# Editing a nanobody against a SnoaL-like enzyme

The target is a predicted SnoaL-like aldol condensation-catalyzing enzyme from *Actinomadura madurae*.

Target sequence: MSAEIKNFVQRALAELIQTGDVDAFGKYLSDDFVHRRPDSTRNRVEWLAALRYALGPLAGMRVEILHVLADGDRVVMHSRRGLPGGPEIVVVDVLRVQDGLVAEVWEIIEPVAQAAAHLEWWETAGR

Starting nanobody: QVQLQESGGGLVQAGGSLRLSCAASGNTVSTYLMGWYRQAPGKEREFVAAISSSGEINYADSVKGRFTISRDNAKNTVYLQMNSLKPEDTAVYYCASGLKQYWGQGTQVTVSS

This is the structural model for those sequences.
Amino acid sequence: MSAEIKNFVQRALAELIQTGDVDAFGKYLSDDFVHRRPDSTRNRVEWLAALRYALGPLAGMRVEILHVLADGDRVVMHSRRGLPGGPEIVVVDVLRVQDGLVAEVWEIIEPVAQAAAHLEWWETAGR
Amino acid sequence: QVQLQESGGGLVQAGGSLRLSCAASGNTVSTYLMGWYRQAPGKEREFVAAISSSGEINYADSVKGRFTISRDNAKNTVYLQMNSLKPEDTAVYYCASGLKQYWGQGTQVTVSS
């Protein structure tokens, strides 16, 4: 079960990365799919449109998978990514798989160059 | 293993045209995301154009309307037609396949004013 949904998620992403075929990737997503970041939410149509715009620029992106974990219907993918001409980032994706389809993704992105920006809040507490 | 070889670079006057080619082996260009990138001296590599396996095309804003990406499946080759070239287009141009970092060695394009 846990290995099966981890393999499913990784296969879906690998096909998108290899082919750049966003319509084919959309078949892995449920009709009510939602993509969430701390500052935005996109439905299936909006997410696929954003992905279609981004894939050319993301070609050549390096991805290092650090952890893939599963519990129940959730998969957590923890990765480090290097964008061509762009920042090094750390990404956590929490995916919910329902009825053999990805129904929801929560994505947290930490730009490595700006990782210290929020530490000021923590450090001022001890002044 | 995927190998990519760029060709067609050279020296051209501003306003001129060049056609770059990217010959692939170890993959089929019709089933891979294929892209062109460029790197000018002292600058980071930047996106130019890409074509997906389904034939969907994207361009960087700086080249839109001047450059055309295409592919020839029978020759397993991707092309970049560059028209109305500007000195700012001077760079080494790289072909890439997929997001798993298959890159060619690059071809120099120099546009003189």

Every structure here is computed, and every binding outcome is inferred from those structures rather than measured.

## L to N at position 33, S to N at position 53

Does this pair of edits help, hurt or make no difference? It hurts predicted binding badly. The binder's L33, in CDR1, rests against target G20 and A59 and shares a backbone hydrogen bond with target Q18. Its S53, in CDR2, hydrogen-bonds to the backbone of target T19. The variant has no reliable pose. Polar asparagine may replace leucine's packing poorly, though either edit could be responsible.

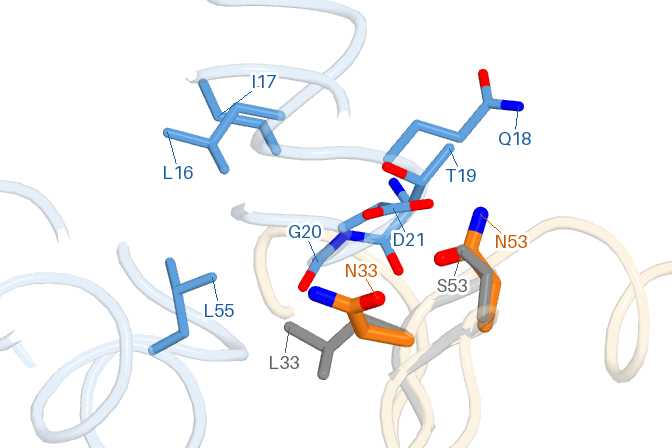
L to N at position 33 and S to N at position 53, overlaid on the earlier pose near target Q18 and T19, with old side chains gray, new ones orange and target residues blue. Throughout, dashed lines are the polar contacts of just the one model drawn; the discussion ignores those that don't recur across predictions.

## S to I at position 52, S to N at position 54, G to R at position 98

What do these edits do to affinity? They are predicted to reduce it sharply. The binder's S52 sits against target G20, S54 grazes target D21, and G98 in CDR3 skims target I17, Q18, A59 and G60. All three grow, and the variant cannot be placed with confidence, perhaps because of crowding.

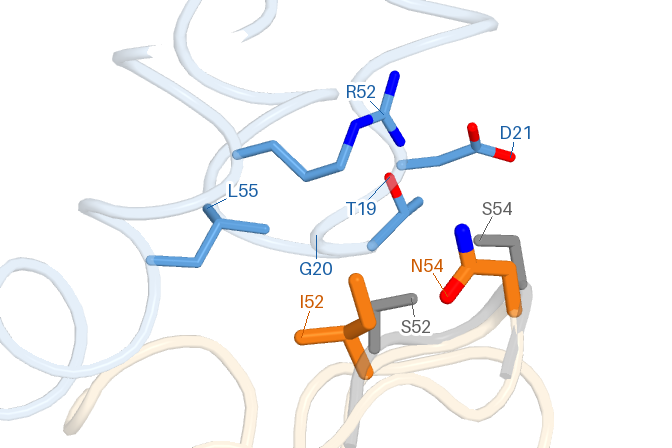
S to I at position 52 and S to N at position 54, near target G20 and D21.

## L to D at position 33, S to I at position 53

Would this variant be a gain or a loss for binding? A large predicted loss. No dependable pose preserves the backbone bonds to target Q18 and T19. Burying a charge where leucine sat is probably costly, and branched isoleucine may add strain.

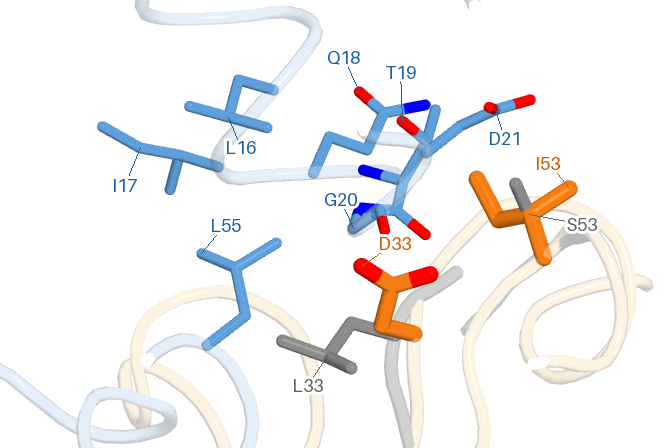
L to D at position 33 and S to I at position 53, overlaid on the earlier pose near target Q18, T19 and G20.

## E to V at position 56, K to L at position 100

Is this pair helpful, harmful or neutral? Harmful, by prediction. The binder's E56, in CDR2, forms a salt bridge with target R52, while its K100, in CDR3, has no steady partner. Valine cannot make that bridge, but with two charges removed and the pose uncertain, the cause stays open.

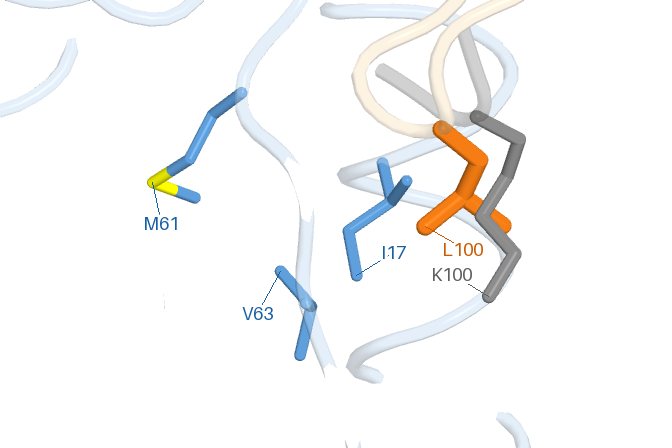
K to L at position 100, with target I17, M61 and V63.

## L to V at position 33, G to I at position 98, L to F at position 99

How does affinity respond to these edits? Computed affinity falls steeply. In the incumbent, still the starting design, L33 meets target G20 and A59, and L99 leans on target I17. The variant finds no convincing pose. Shortening one side chain while enlarging two in CDR3 may spoil the fit.

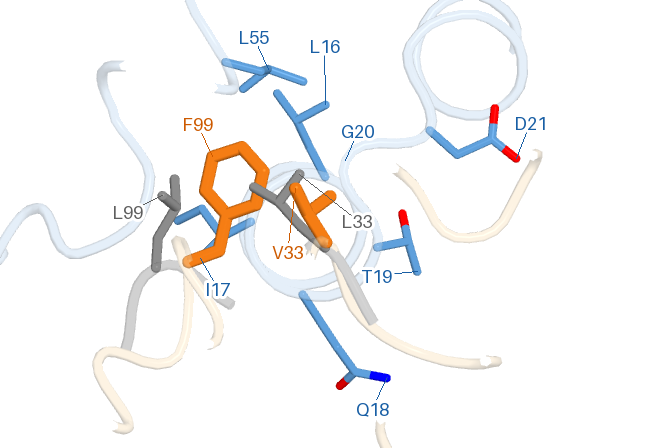
L to F at position 99 and L to V at position 33, overlaid on the earlier pose near target I17 and G20.

## S to T at position 53, A to Y at position 96

Does binding gain or lose here? It gains in the prediction, and this variant becomes the incumbent. The binder's A96, in CDR3, has no steady contact, whereas tyrosine reaches target A59 and G60 and hydrogen-bonds to the latter's backbone. Binder T53 keeps the backbone pairing with target T19 but drops serine's additional bond.

Elsewhere, binder L33 picks up target T19, N58 meets target G56, and L99 stops packing against target I17. Tyrosine's ring and hydroxyl plausibly suit the exposed backbone of small residues, although neither edit is tested alone.

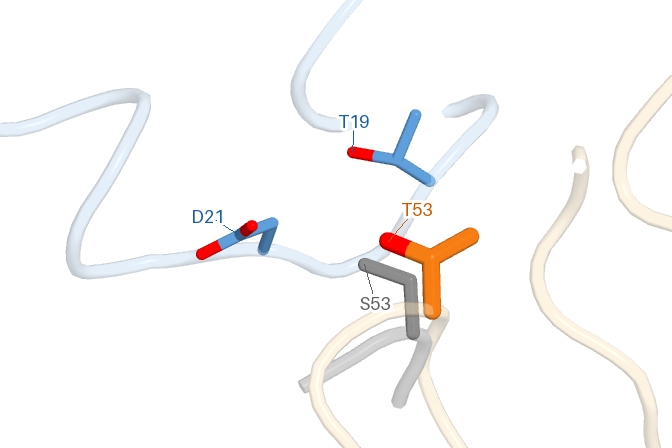
S to T at position 53, beside target T19 and D21.

## S to T at position 52, Y to A at position 96

Do these edits help, hurt or change nothing? They hurt modelled binding greatly. Alanine gives up tyrosine's reach to target A59 and G60, threonine adds a methyl beside target G20, and the pose becomes unreliable. The starting design docks with A96, so crowding at position 52 may contribute.

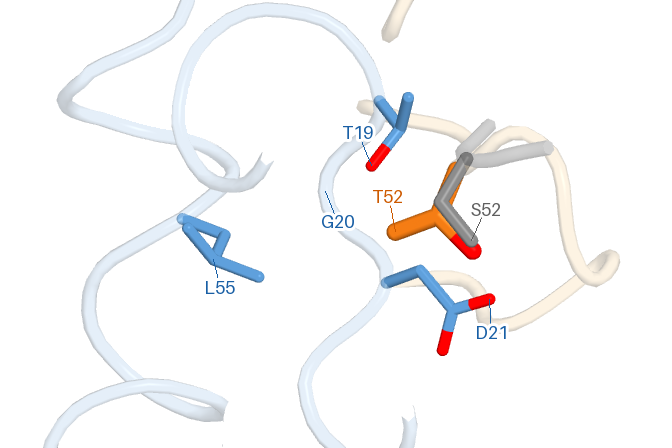
S to T at position 52, near target T19, G20 and D21.

## Y to V at position 32, A to F at position 50

What happens to affinity with this pair? It is predicted to drop sharply. The binder's Y32, in CDR1, lies against target Q18, and its A50, in CDR2, has no steady contact in the incumbent. No trustworthy pose emerges. The variant may remove a useful ring while adding one where space is short.

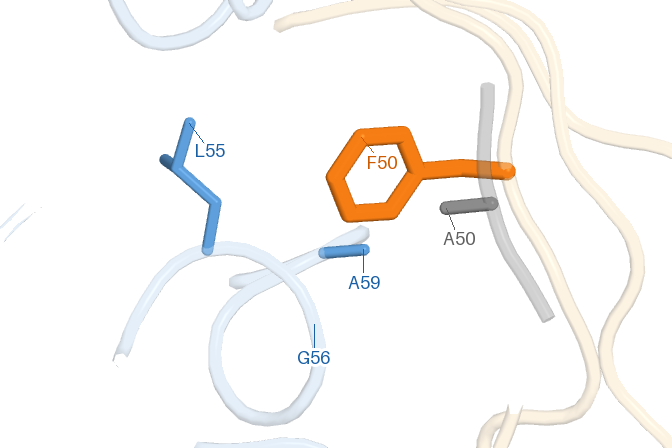
A to F at position 50, with target L55, G56 and A59.

## L to F at position 33, A to L at position 50

Would these larger side chains be a gain or a loss? A large computed loss. Binder F33 retains leucine's contacts and adds target I17 and G20, while L50 reaches target L55. But the pose shifts: although binder S54 gains a hydrogen bond to target D21, E56 stops packing against target R52 and approaches that same aspartate. The added bulk seems to buy local contact at the price of displacement and charge repulsion.

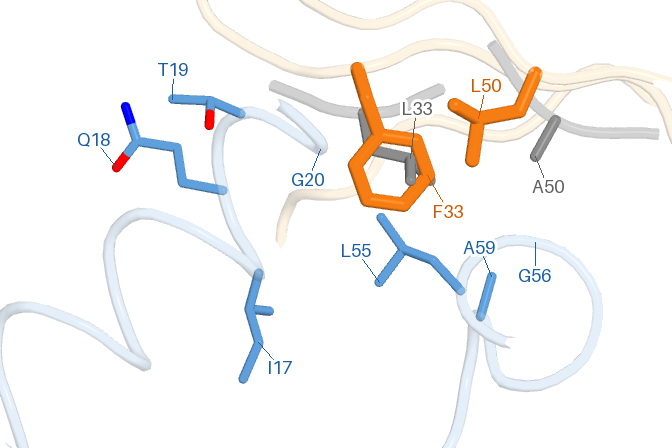
L to F at position 33 and A to L at position 50, with target I17, G20, L55 and A59.

## Y to W at position 32, L to V at position 33, N to D at position 58

How does this variant rate: helpful, harmful or neutral? Very harmful to predicted binding. The binder's Y32 and L33 hold target Q18, and its N58, in CDR2, hydrogen-bonds to the backbone of target R52. Aspartate lacks asparagine's side-chain donor, which could matter, but without a credible pose the three effects remain unclear.

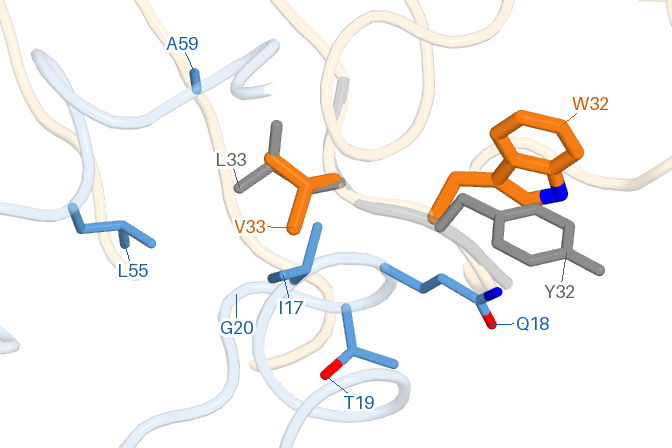
L to V at position 33 and Y to W at position 32, overlaid on the earlier pose near target Q18 and A59.

## Y to R at position 32, Y to W at position 96

What does replacing both tyrosines do to affinity? It greatly reduces the expected affinity. Binder R32 only brushes target Q18. Binder W96 still covers target A59 but loses both the packing and the hydrogen bond at target G60, suggesting that a larger ring cannot stand in for tyrosine's shape and hydroxyl. Either loss may count.

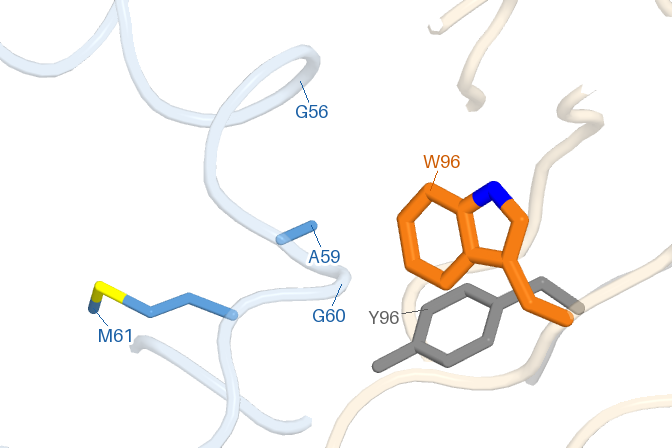
Y to W at position 96, with target A59 and G60.

## T to K at position 31, T to S at position 53

Is this pair a gain or a loss? A predicted gain, and both edits carry forward. Binder K31, in CDR1, grazes target T19 just as threonine does. The restored S53 keeps the same backbone bond and packing with target T19. The contacts do not explain the improvement.

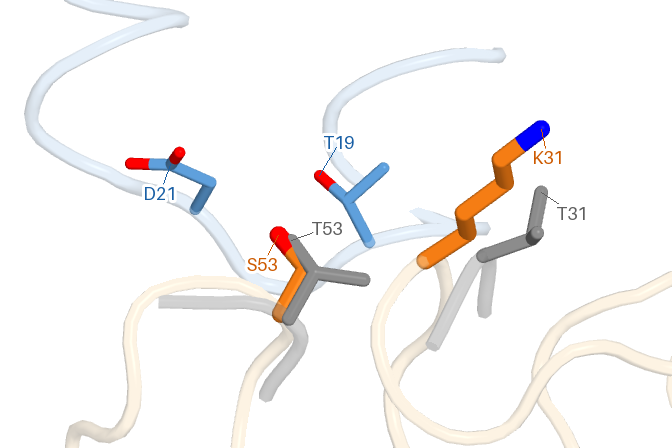
T to S at position 53 and T to K at position 31, near target T19 and D21.

## Y to R at position 32, E to I at position 56

Do these edits help, hurt or leave binding alone? They hurt it severely in the model. Binder R32 merely skims target Q18 and T19, and I56 touches target R52 without the salt bridge. Binder S53 regains its extra bond and L99 its contact with target I17, but framework Y37 loses a bond to target G56. Both variants carrying R32 fare badly, which casts suspicion on losing that ring.

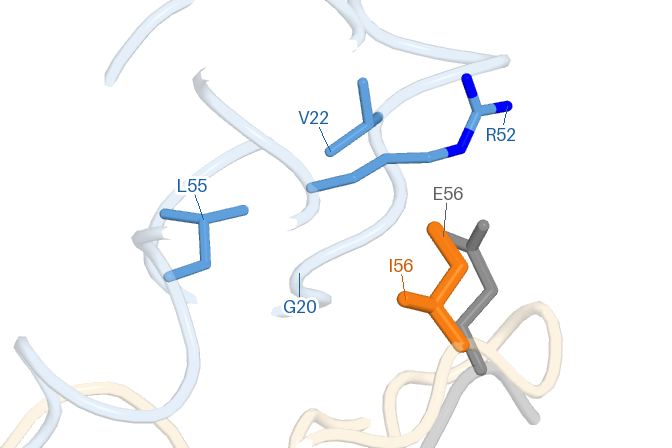
E to I at position 56, with target V22 and R52.

## M to I at position 34, E to I at position 56, L to A at position 99

What do these three edits do to affinity? They raise predicted affinity, making this variant the incumbent. Binder I56 trades the salt bridge for packing against both target V22 and R52, plausibly suiting valine and arginine's nonpolar stem. Binder I34 has no steady contact, and A99 grazes target Q18, each like the residue it replaces.

Binder S53 and N58 gain bonds to the backbone of target T19 and G56, respectively, and S54 settles against target D21. Binder L33 loses target T19, and Y37 loses its bonds to target G56 and A59. Since I56 also appears in the preceding variant, its value seems to depend on the accompanying edits.

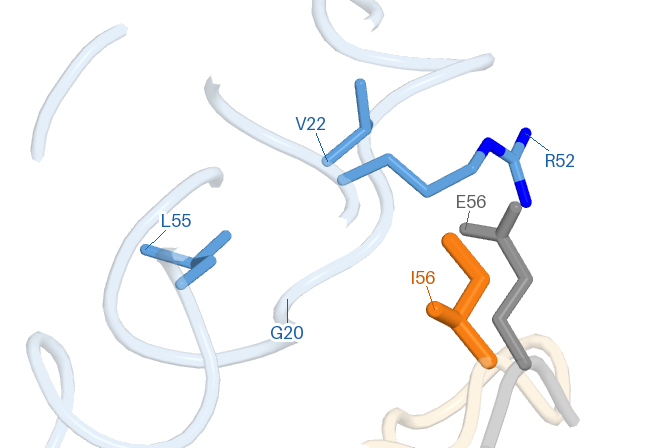
E to I at position 56, with target G20, V22, R52 and L55.

## S to P at position 52, S to E at position 53, Y to T at position 96

Would binding gain or lose from this variant? It is predicted to lose heavily. The incumbent's serines hug target T19 and G20, and its Y96 now bonds to the backbone of target G56. The variant has no settled pose. Proline may distort the loop, glutamate may repel target D21, and threonine lacks tyrosine's reach.

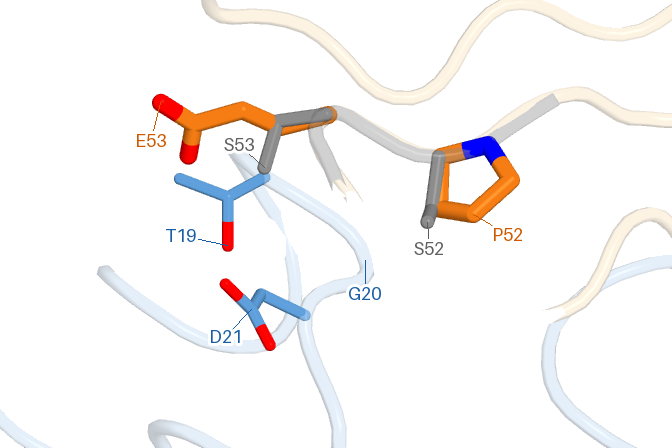
S to E at position 53 and S to P at position 52, beside target T19, G20 and D21.

## L to G at position 33, Q to L at position 101

Are these edits helpful, harmful or neutral? Very harmful, as computed. Binder L33 fills the space between target G20, L55 and A59, while Q101, in CDR3, makes only glancing contacts. The pose becomes uncertain, plausibly because glycine leaves a cavity and loosens the backbone that pairs with target Q18.

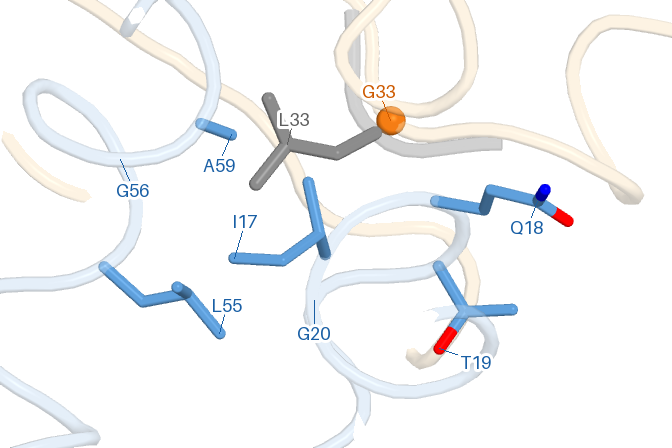
L to G at position 33, overlaid on the earlier pose near target G20, L55 and A59.

## S to T at position 52, S to I at position 53

How does replacing these serines affect affinity? Modelled affinity falls sharply. Binder T52 still meets target G20. Binder I53 keeps the backbone pairing with target T19 and reaches target D21, but loses serine's extra hydrogen bond. Binder S54 and I56 lose their packing with target D21 and V22, respectively, suggesting that branched side chains prop CDR2 away from the surface.

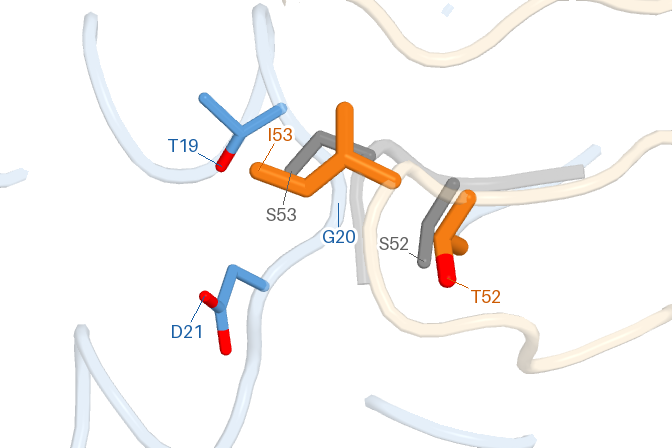
S to I at position 53 and S to T at position 52, beside target T19, G20 and D21.

## G to P at position 98, Q to Y at position 101

Is this CDR3 pair a gain or a loss? A large predicted loss. Both original residues lightly touch target I17 and A59, and the variant cannot be docked reliably. Proline may forbid a bend that glycine allows, or tyrosine may not fit.

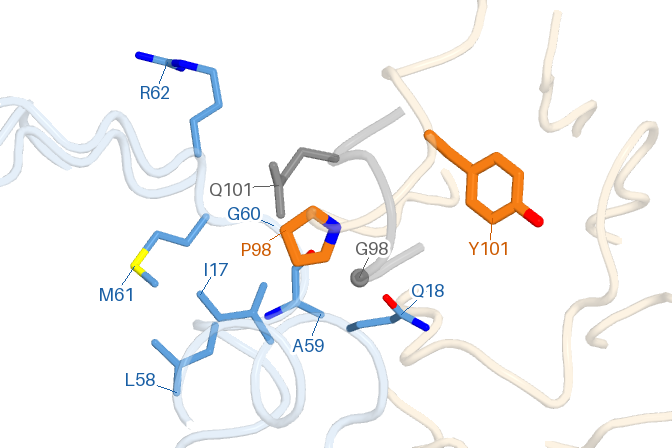
G to P at position 98 and Q to Y at position 101, near target I17, A59 and M61.

## The resulting design and what the target wants

The best design is the variant that introduces I34, I56 and A99, inheriting K31 and Y96. It is predicted to bind far better than the start, with a confidently modelled interface.

Final nanobody: QVQLQESGGGLVQAGGSLRLSCAASGNTVSKYLIGWYRQAPGKEREFVAAISSSGIINYADSVKGRFTISRDNAKNTVYLQMNSLKPEDTAVYYCYSGAKQYWGQGTQVTVSS

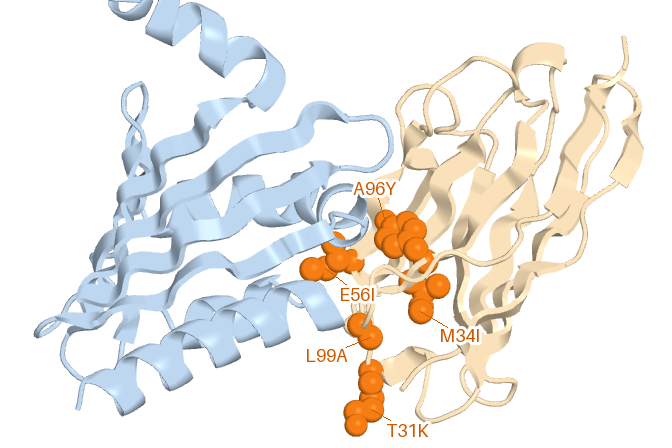
The final complex, with the target pale blue, the binder pale orange and side chains that differ from the start as orange spheres.

The predictions favor a close fit to two target stretches, Q18 to V22 and R52 to G60, with many hydrogen bonds to their backbone. On the binder, they favor tyrosine at 32 against target Q18, leucine at 33 spanning both stretches, and small serines at 52 to 54. Asparagine at 58 and tyrosine at 96 bond to the target's backbone, while isoleucine at 56 can cover target V22 and R52. The binder's unedited framework residues Y37, E44, R45, F47 and W103 together cover target G56, P57, P84 and G85.

The predictions disfavor polar or resized residues at binder position 33, bulk at 50 and 52, and replacement of Y32, Y96 or G98. Every variant combines edits, so these preferences are inferences, and added contacts appear worthwhile only when the rest of the interface stays seated.